Mutating a nanobody against an HPt domain-containing protein

The target is an HPt domain-containing protein from unclassified Candidatus Melainabacteria.

Target sequence, possibly one domain of the protein: MLDENFQEGFEALRGNFALKLQDKLADLISFEKKLEETNYKLEVLQELYQIIHSISGSSGMFGFSEISEAAHKLEEVLKTVIKGNIIIEPKIINQIKMLLSGLKKEMG

Starting nanobody, numbered sequentially rather than by an antibody scheme: EVQLVESGGGLVQAGGSLGLSCSASGLTFSGYTMGWYRQAPGKQREFVARIFPIGVTDYADTVKGRFTISRDNAKNTVYLQMNSLKPEDTAVYYCSSRDSNYNQYWGQGTLVTVSS

This is the structural model for those sequences.
Amino acid sequence: MLDENFQEGFEALRGNFALKLQDKLADLISFEKKLEETNYKLEVLQELYQIIHSISGSSGMFGFSEISEAAHKLEEVLKTVIKGNIIIEPKIINQIKMLLSGLKKEMG
Amino acid sequence: EVQLVESGGGLVQAGGSLGLSCSASGLTFSGYTMGWYRQAPGKQREFVARIFPIGVTDYADTVKGRFTISRDNAKNTVYLQMNSLKPEDTAVYYCSSRDSNYNQYWGQGTLVTVSS
Repeated sequence: MLDENFQEGFEALRGNFALKLQDKLADLISFEKKLEETNYKLEVLQELYQIIHSISGSSGMFGFSEISEAAHKLEEVLKTVIKGNIIIEPKIINQIKMLLSGLKKEMG
Repeated sequence: EVQLVESGGGLVQAGGSLGLSCSASGLTFSGYTMGWYRQAPGKQREFVARIFPIGVTDYADTVKGRFTISRDNAKNTVYLQMNSLKPEDTAVYYCSSRDSNYNQYWGQGTLVTVSS
């Protein structure tokens, strides 16, 4: 009885998360473009990191493990770059591009 | 309870400028993505501009270069500066806020009329 109510509430929250995936994907596509336009400006990376961190945590909670794993990989790279506050090298740029592309594929 | 109140709408000649503002309460403003949408009579509400918490902005193609979104976190206020206005910019403009779960909240709107 109590377990059924919790399960129903959880499934509703999971469903709401899934409905919002298209909006989250649209933001990632927009940020991909913005990163190219700004030559990977730190401010844009910081904003992207906040979005990615949220996706990583919430997708894992609701059992979207492929999305969560892809987001986590990108999250770790972004965290390292942001904490270092350094000029981003081509090698790191390519890594971010590849991880972002992979995450978008899992969300689409 | 999130409350968003727009102001600054009115009648303006084509080619003119108008500034909108939106005061927010009932939220931690600095952590929210803020935005502007518009709805012309008989049409669907469409995205105009948004500004993310740190300050990154995004614009609809139809307004790029003419409109500027900004935020003042100290005043819990988001602004939309509209330049080079066209008759097709005529619409009710809605302020929006979006939390980290992508739940979206709306103001009641302010009418902008651009006469030719």

All structures and binding outcomes here are computed predictions, and none has been measured experimentally.

The binder's F52, in CDR2, rests against the target's D27, F31, E47 and I51. How does F52M compare with the starting design, the initial incumbent?

Result: Predicted binding is greatly reduced, and the mutation is dropped. The candidate cannot be placed reliably on the target, which suggests that a flexible hydrophobic chain is a poor substitute for the flat ring.

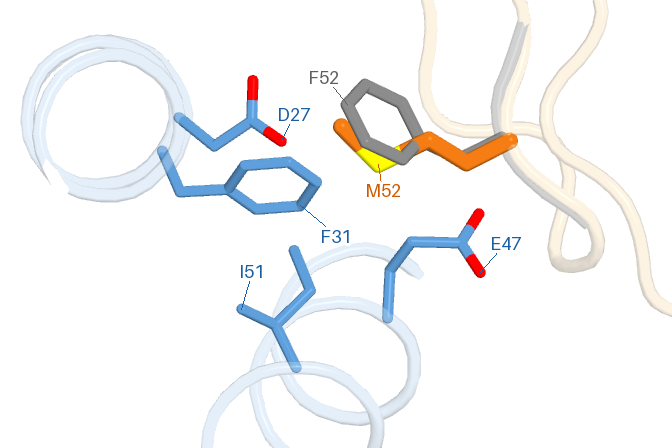
F52M is laid onto the starting pose, with the old side chain gray, the new one orange and target residues D27, F31, E47 and I51 blue. In every panel, a dashed line is a polar contact in that particular model; only those that persist from model to model count as bonds in the text.

In CDR2, the binder's I54 touches target residues E43, Q46, E47 and Q50, and its backbone hydrogen-bonds to E47. What does I54L do?

Result: The candidate ranks higher and becomes the incumbent. L54 keeps the backbone bond and lies against Q46 and E47, while the binder's V56 loses contact with E43. Leucine's different branching may fit the helical surface better, but the contacts alone do not explain the gain.

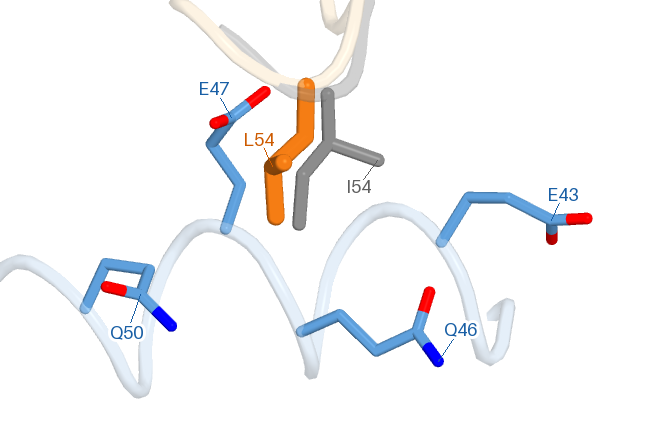
I54L is shown with target residues E43, Q46, E47 and Q50.

With I54L carried forward, the binder's F52 contacts the target's D27, F31 and E47. How does F52N fare?

Result: Predicted binding is much weaker, so F52 stays. No dependable binding arrangement emerges, probably because a small polar amide cannot cover the surface that the ring does.

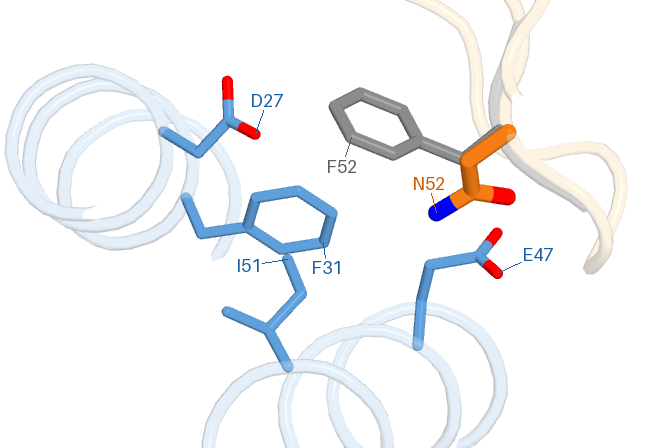
F52N is laid onto the earlier pose beside target residues D27, F31, E47 and I51.

The binder's D58, also in CDR2, hydrogen-bonds to the target's S30. What follows from D58Q?

Result: This candidate ranks far lower and is set aside. Its position on the target is uncertain, so contacts offer no explanation, though the longer polar side chain may fit poorly beside S30.

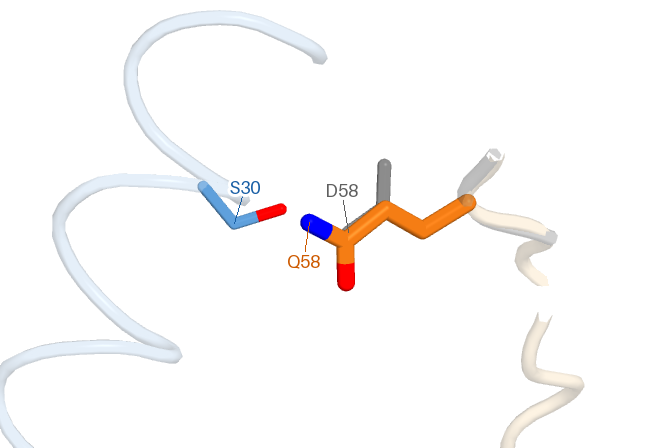
D58Q is laid onto the earlier pose beside target residue S30.

In CDR3, the binder's Y102 lies against target residues K20, D23, K24 and D27 and hydrogen-bonds to D27. What is the effect of Y102H?

Result: Predicted binding is reduced, and the incumbent stands. H102 still touches K20, D23 and K24 and hydrogen-bonds to D27, but no longer packs against D27. Backbone hydrogen bonds appear from H102 to K20 and from the binder's S100 to K24. These apparently do not make up for the smaller ring.

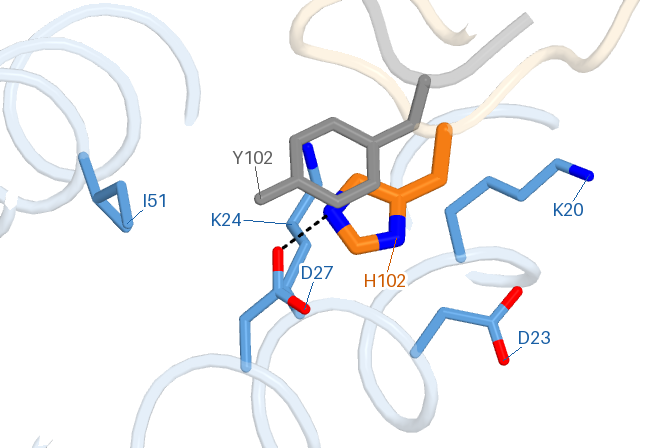
Y102H is shown with target residues K20, D23, K24, D27 and I51.

The binder's G55, in CDR2, makes a backbone hydrogen bond to the target's E47. How does G55I rank?

Result: It ranks lower, and glycine is retained. I55 preserves the bond and adds contact with the target's E43, so the contacts do not account for the loss. A branched residue may strain a turn that glycine makes easily.

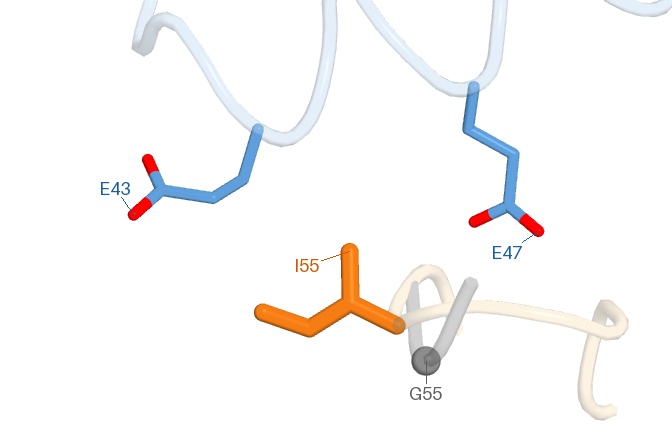
G55I is shown with target residues E43 and E47.

The binder's Y102 spans the target's K20, D23, K24 and D27, with a hydrogen bond to D27. What happens with Y102Q?

Result: The mutation is predicted to impair binding severely and is not kept. Q102 touches K20, D23 and K24, and the binder's S100 gains a backbone hydrogen bond to K24, but both interactions with D27 disappear. Losing the ring and the D27 bond may explain why glutamine costs more than histidine.

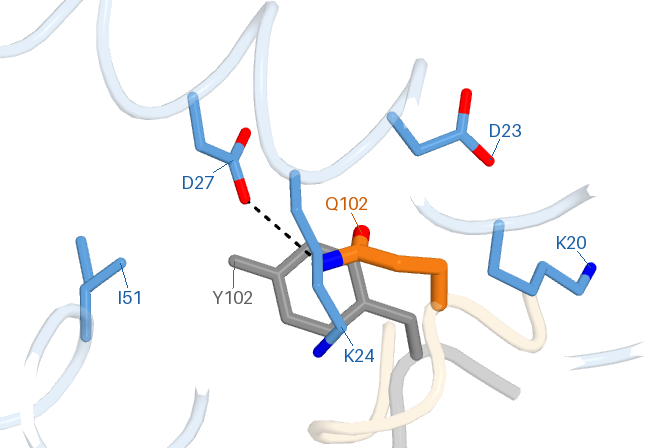
Y102Q appears among target residues K20, D23, K24, D27 and I51.

Y102N puts a shorter amide in place of the same binder tyrosine, which contacts the target's K20, D23, K24 and D27. How does it compare with the incumbent?

Result: Predicted binding is far weaker, and Y102 remains. N102 contacts only K20 and K24, so it seems too small to span the patch.

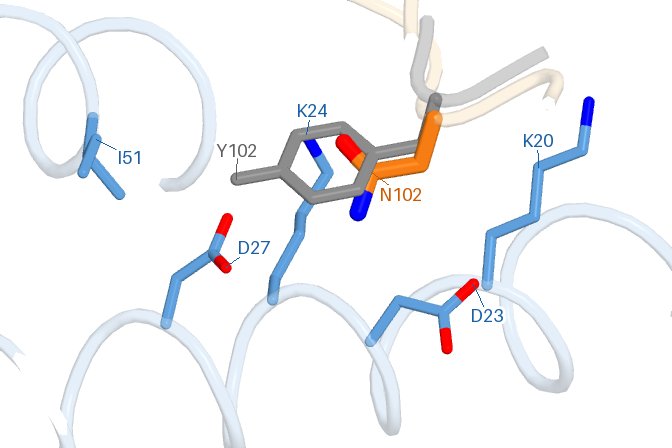
Y102N is drawn beside target residues K20, D23, K24, D27 and I51.

The binder's R98, in CDR3, forms a salt bridge with the target's D27. What does R98H do?

Result: The candidate ranks far below the incumbent and is discarded. H98 only grazes D27. Histidine is shorter than arginine and mostly uncharged at neutral pH, so it probably lacks both the reach and the charge for this pairing.

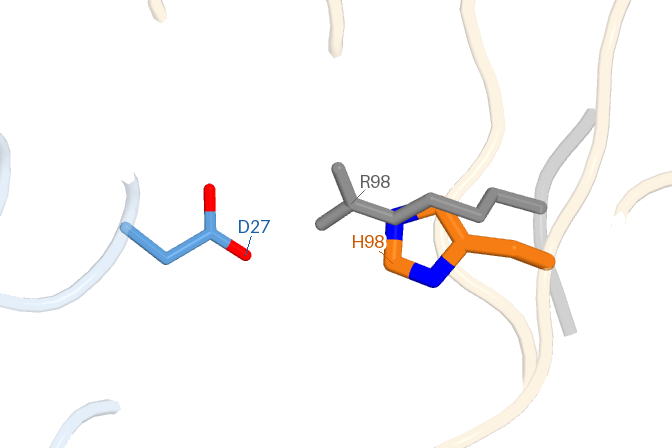
R98H is shown with target residue D27.

The binder's F52 sits against the target's D27, F31 and E47. What comes of F52I?

Result: Predicted binding is sharply reduced, leaving the incumbent in place. The nanobody docks differently, with I52 against the target's L25, A26 and I29. Together with the methionine and asparagine candidates, this suggests that the original site needs the ring's shape as well as its hydrophobicity.

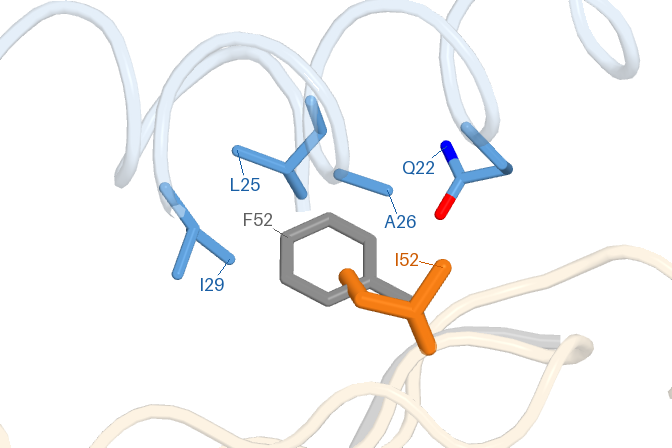
F52I is shown with the earlier binder laid onto the candidate, beside target residues Q22, L25, A26 and I29.

At binder position 102, tyrosine meets the target's K20, D23 and K24 and both touches and hydrogen-bonds to D27. How does Y102L fare?

Result: It ranks much lower and is dropped, with no trustworthy placement on the target. Leucine offers neither an aromatic ring nor a side-chain hydrogen bond, and the variants here suggest that both matter.

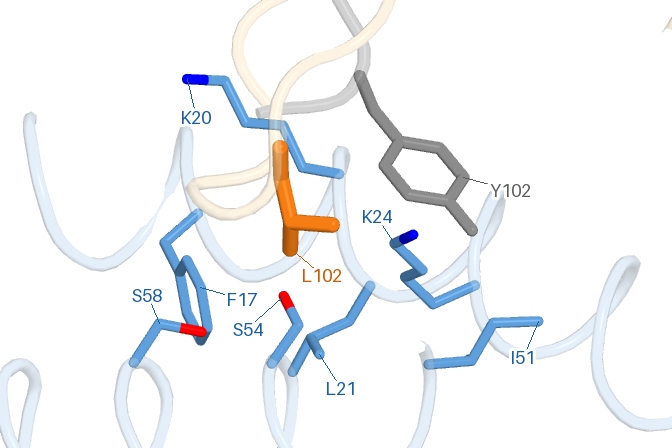
Y102L is shown with target residues including F17, K20, L21, K24 and I51.

The binder's D58 has its hydrogen bond to the target's S30. What is the effect of D58Y?

Result: Predicted binding is essentially unchanged, so the incumbent stays. Y58 lies against the target's S30, F31 and K34 and hydrogen-bonds to the backbone of S30 and F31. The added contacts bring no clear gain, perhaps because accommodating the bulky ring offsets them.

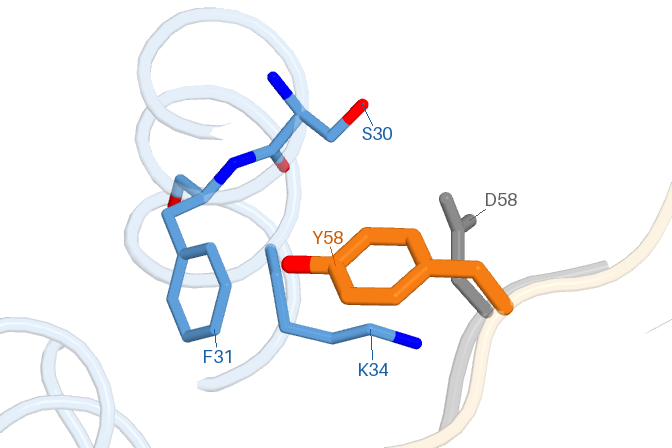
D58Y is shown with target residues S30, F31 and K34.

D58L replaces that same binder aspartate, the partner of the target's S30, with an aliphatic side chain. How does it rank?

Result: Predicted binding is improved, and this candidate, carrying I54L and D58L, becomes the incumbent. L58 trades the hydrogen bond for packing against the target's S30 and K34. Removing the charge cannot be the whole reason, since glutamine and tyrosine also do that. A compact nonpolar group may suit the hydrocarbon portion of K34.

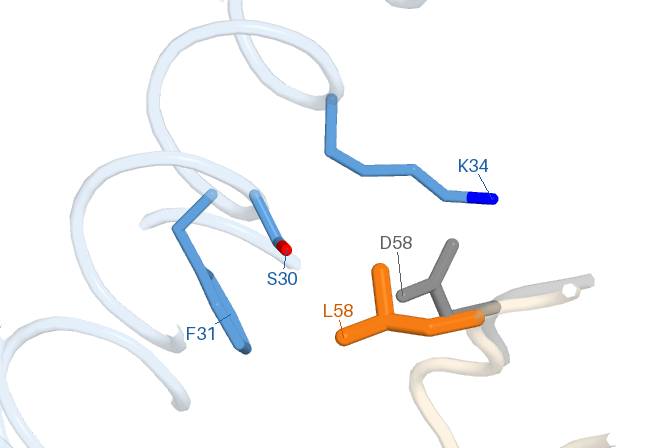
D58L is drawn beside target residues S30, F31 and K34.

The binder's R50, in CDR2, makes a salt bridge to the target's D27. What happens with R50K?

Result: Predicted binding is much weaker, and R50 is kept. The complex can no longer be modelled with confidence. Since lysine preserves the charge, arginine's longer reach and forked hydrogen-bonding tip probably matter here.

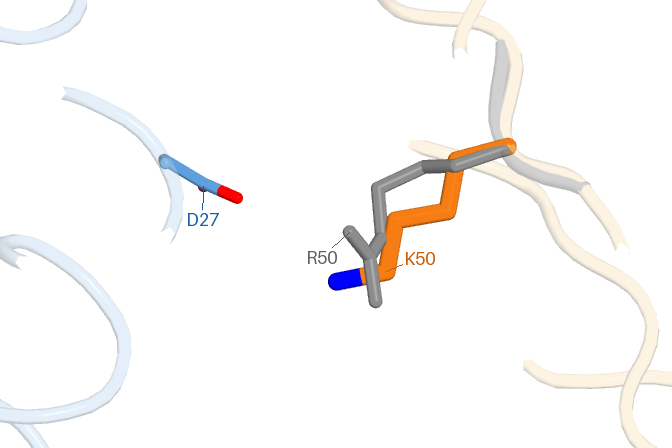
R50K is laid onto the earlier pose beside target residue D27.

The binder's S100, in CDR3, only brushes the target's S54. What does S100Q do?

Result: The candidate ranks about level with the incumbent and is not adopted. Q100 makes similarly marginal contact with S54, suggesting that this side chain contributes little.

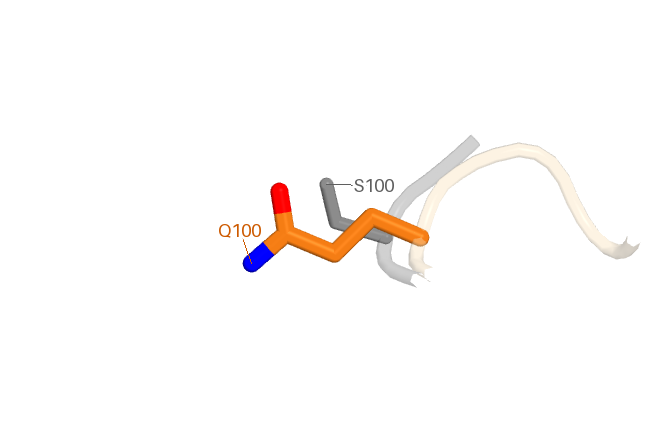
S100Q is shown with no target residue near enough to draw.

In the incumbent, L54 contacts the target's Q46, E47 and Q50, with a backbone hydrogen bond to E47. How does L54N compare?

Result: The mutation is predicted to impair binding greatly, so L54 stays. N54 touches E47 and hydrogen-bonds to it and to the backbone of the target's E43, but the nanobody shifts. The binder's F52 loses contact with D27, G55 loses its bond to E47, and V56 parts from K34. A nonpolar side chain at 54 seems to help seat the whole loop.

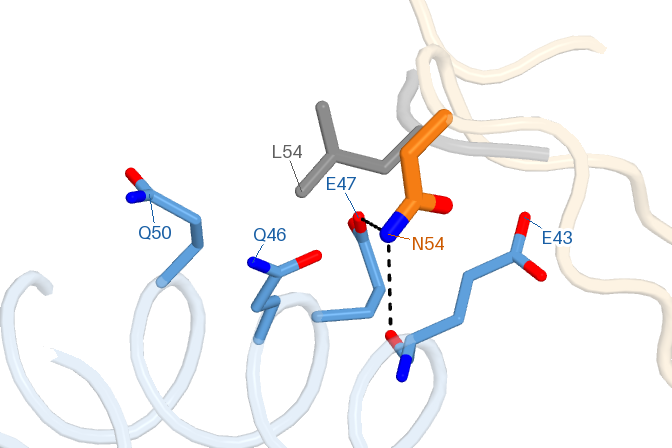
L54N is shown with target residues E43, Q46, E47 and Q50.

The best design overall carries I54L and D58L. It ranks higher than the start, and its interface is predicted with confidence.

Final nanobody sequence: EVQLVESGGGLVQAGGSLGLSCSASGLTFSGYTMGWYRQAPGKQREFVARIFPLGVTLYADTVKGRFTISRDNAKNTVYLQMNSLKPEDTAVYYCSSRDSNYNQYWGQGTLVTVSS

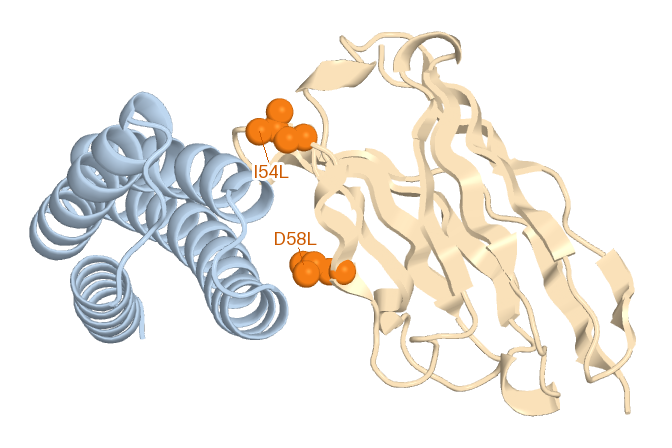
The final complex shows the target in pale blue and the binder in pale orange, with the I54L and D58L side chains as orange spheres.

The predictions favor a binder that meets this target's helices with CDR2 and CDR3 and surrounds the target's D27. Binder arginines at 50 and 98 supply salt bridges to it, phenylalanine at 52 covers it along with the target's F31, E47 and I51, and tyrosine at 102 hydrogen-bonds to it while lying along K20, D23 and K24. Leucine is preferred at binder positions 54 and 58, even beside polar target residues, and glycine is preferred over isoleucine at 55. The backbone of binder residues 54 to 56 holds the target's E47. The binder's V56, T57 and N103 also contact the target, though alternatives there are untested.

The predictions disfavor replacing the rings at 52 and 102 with smaller or nonaromatic groups, shortening either arginine, and placing asparagine at 54 or glutamine at 58. They also caution against judging a mutation by its added contacts alone, since new hydrogen bonds can accompany unchanged or weaker predicted binding.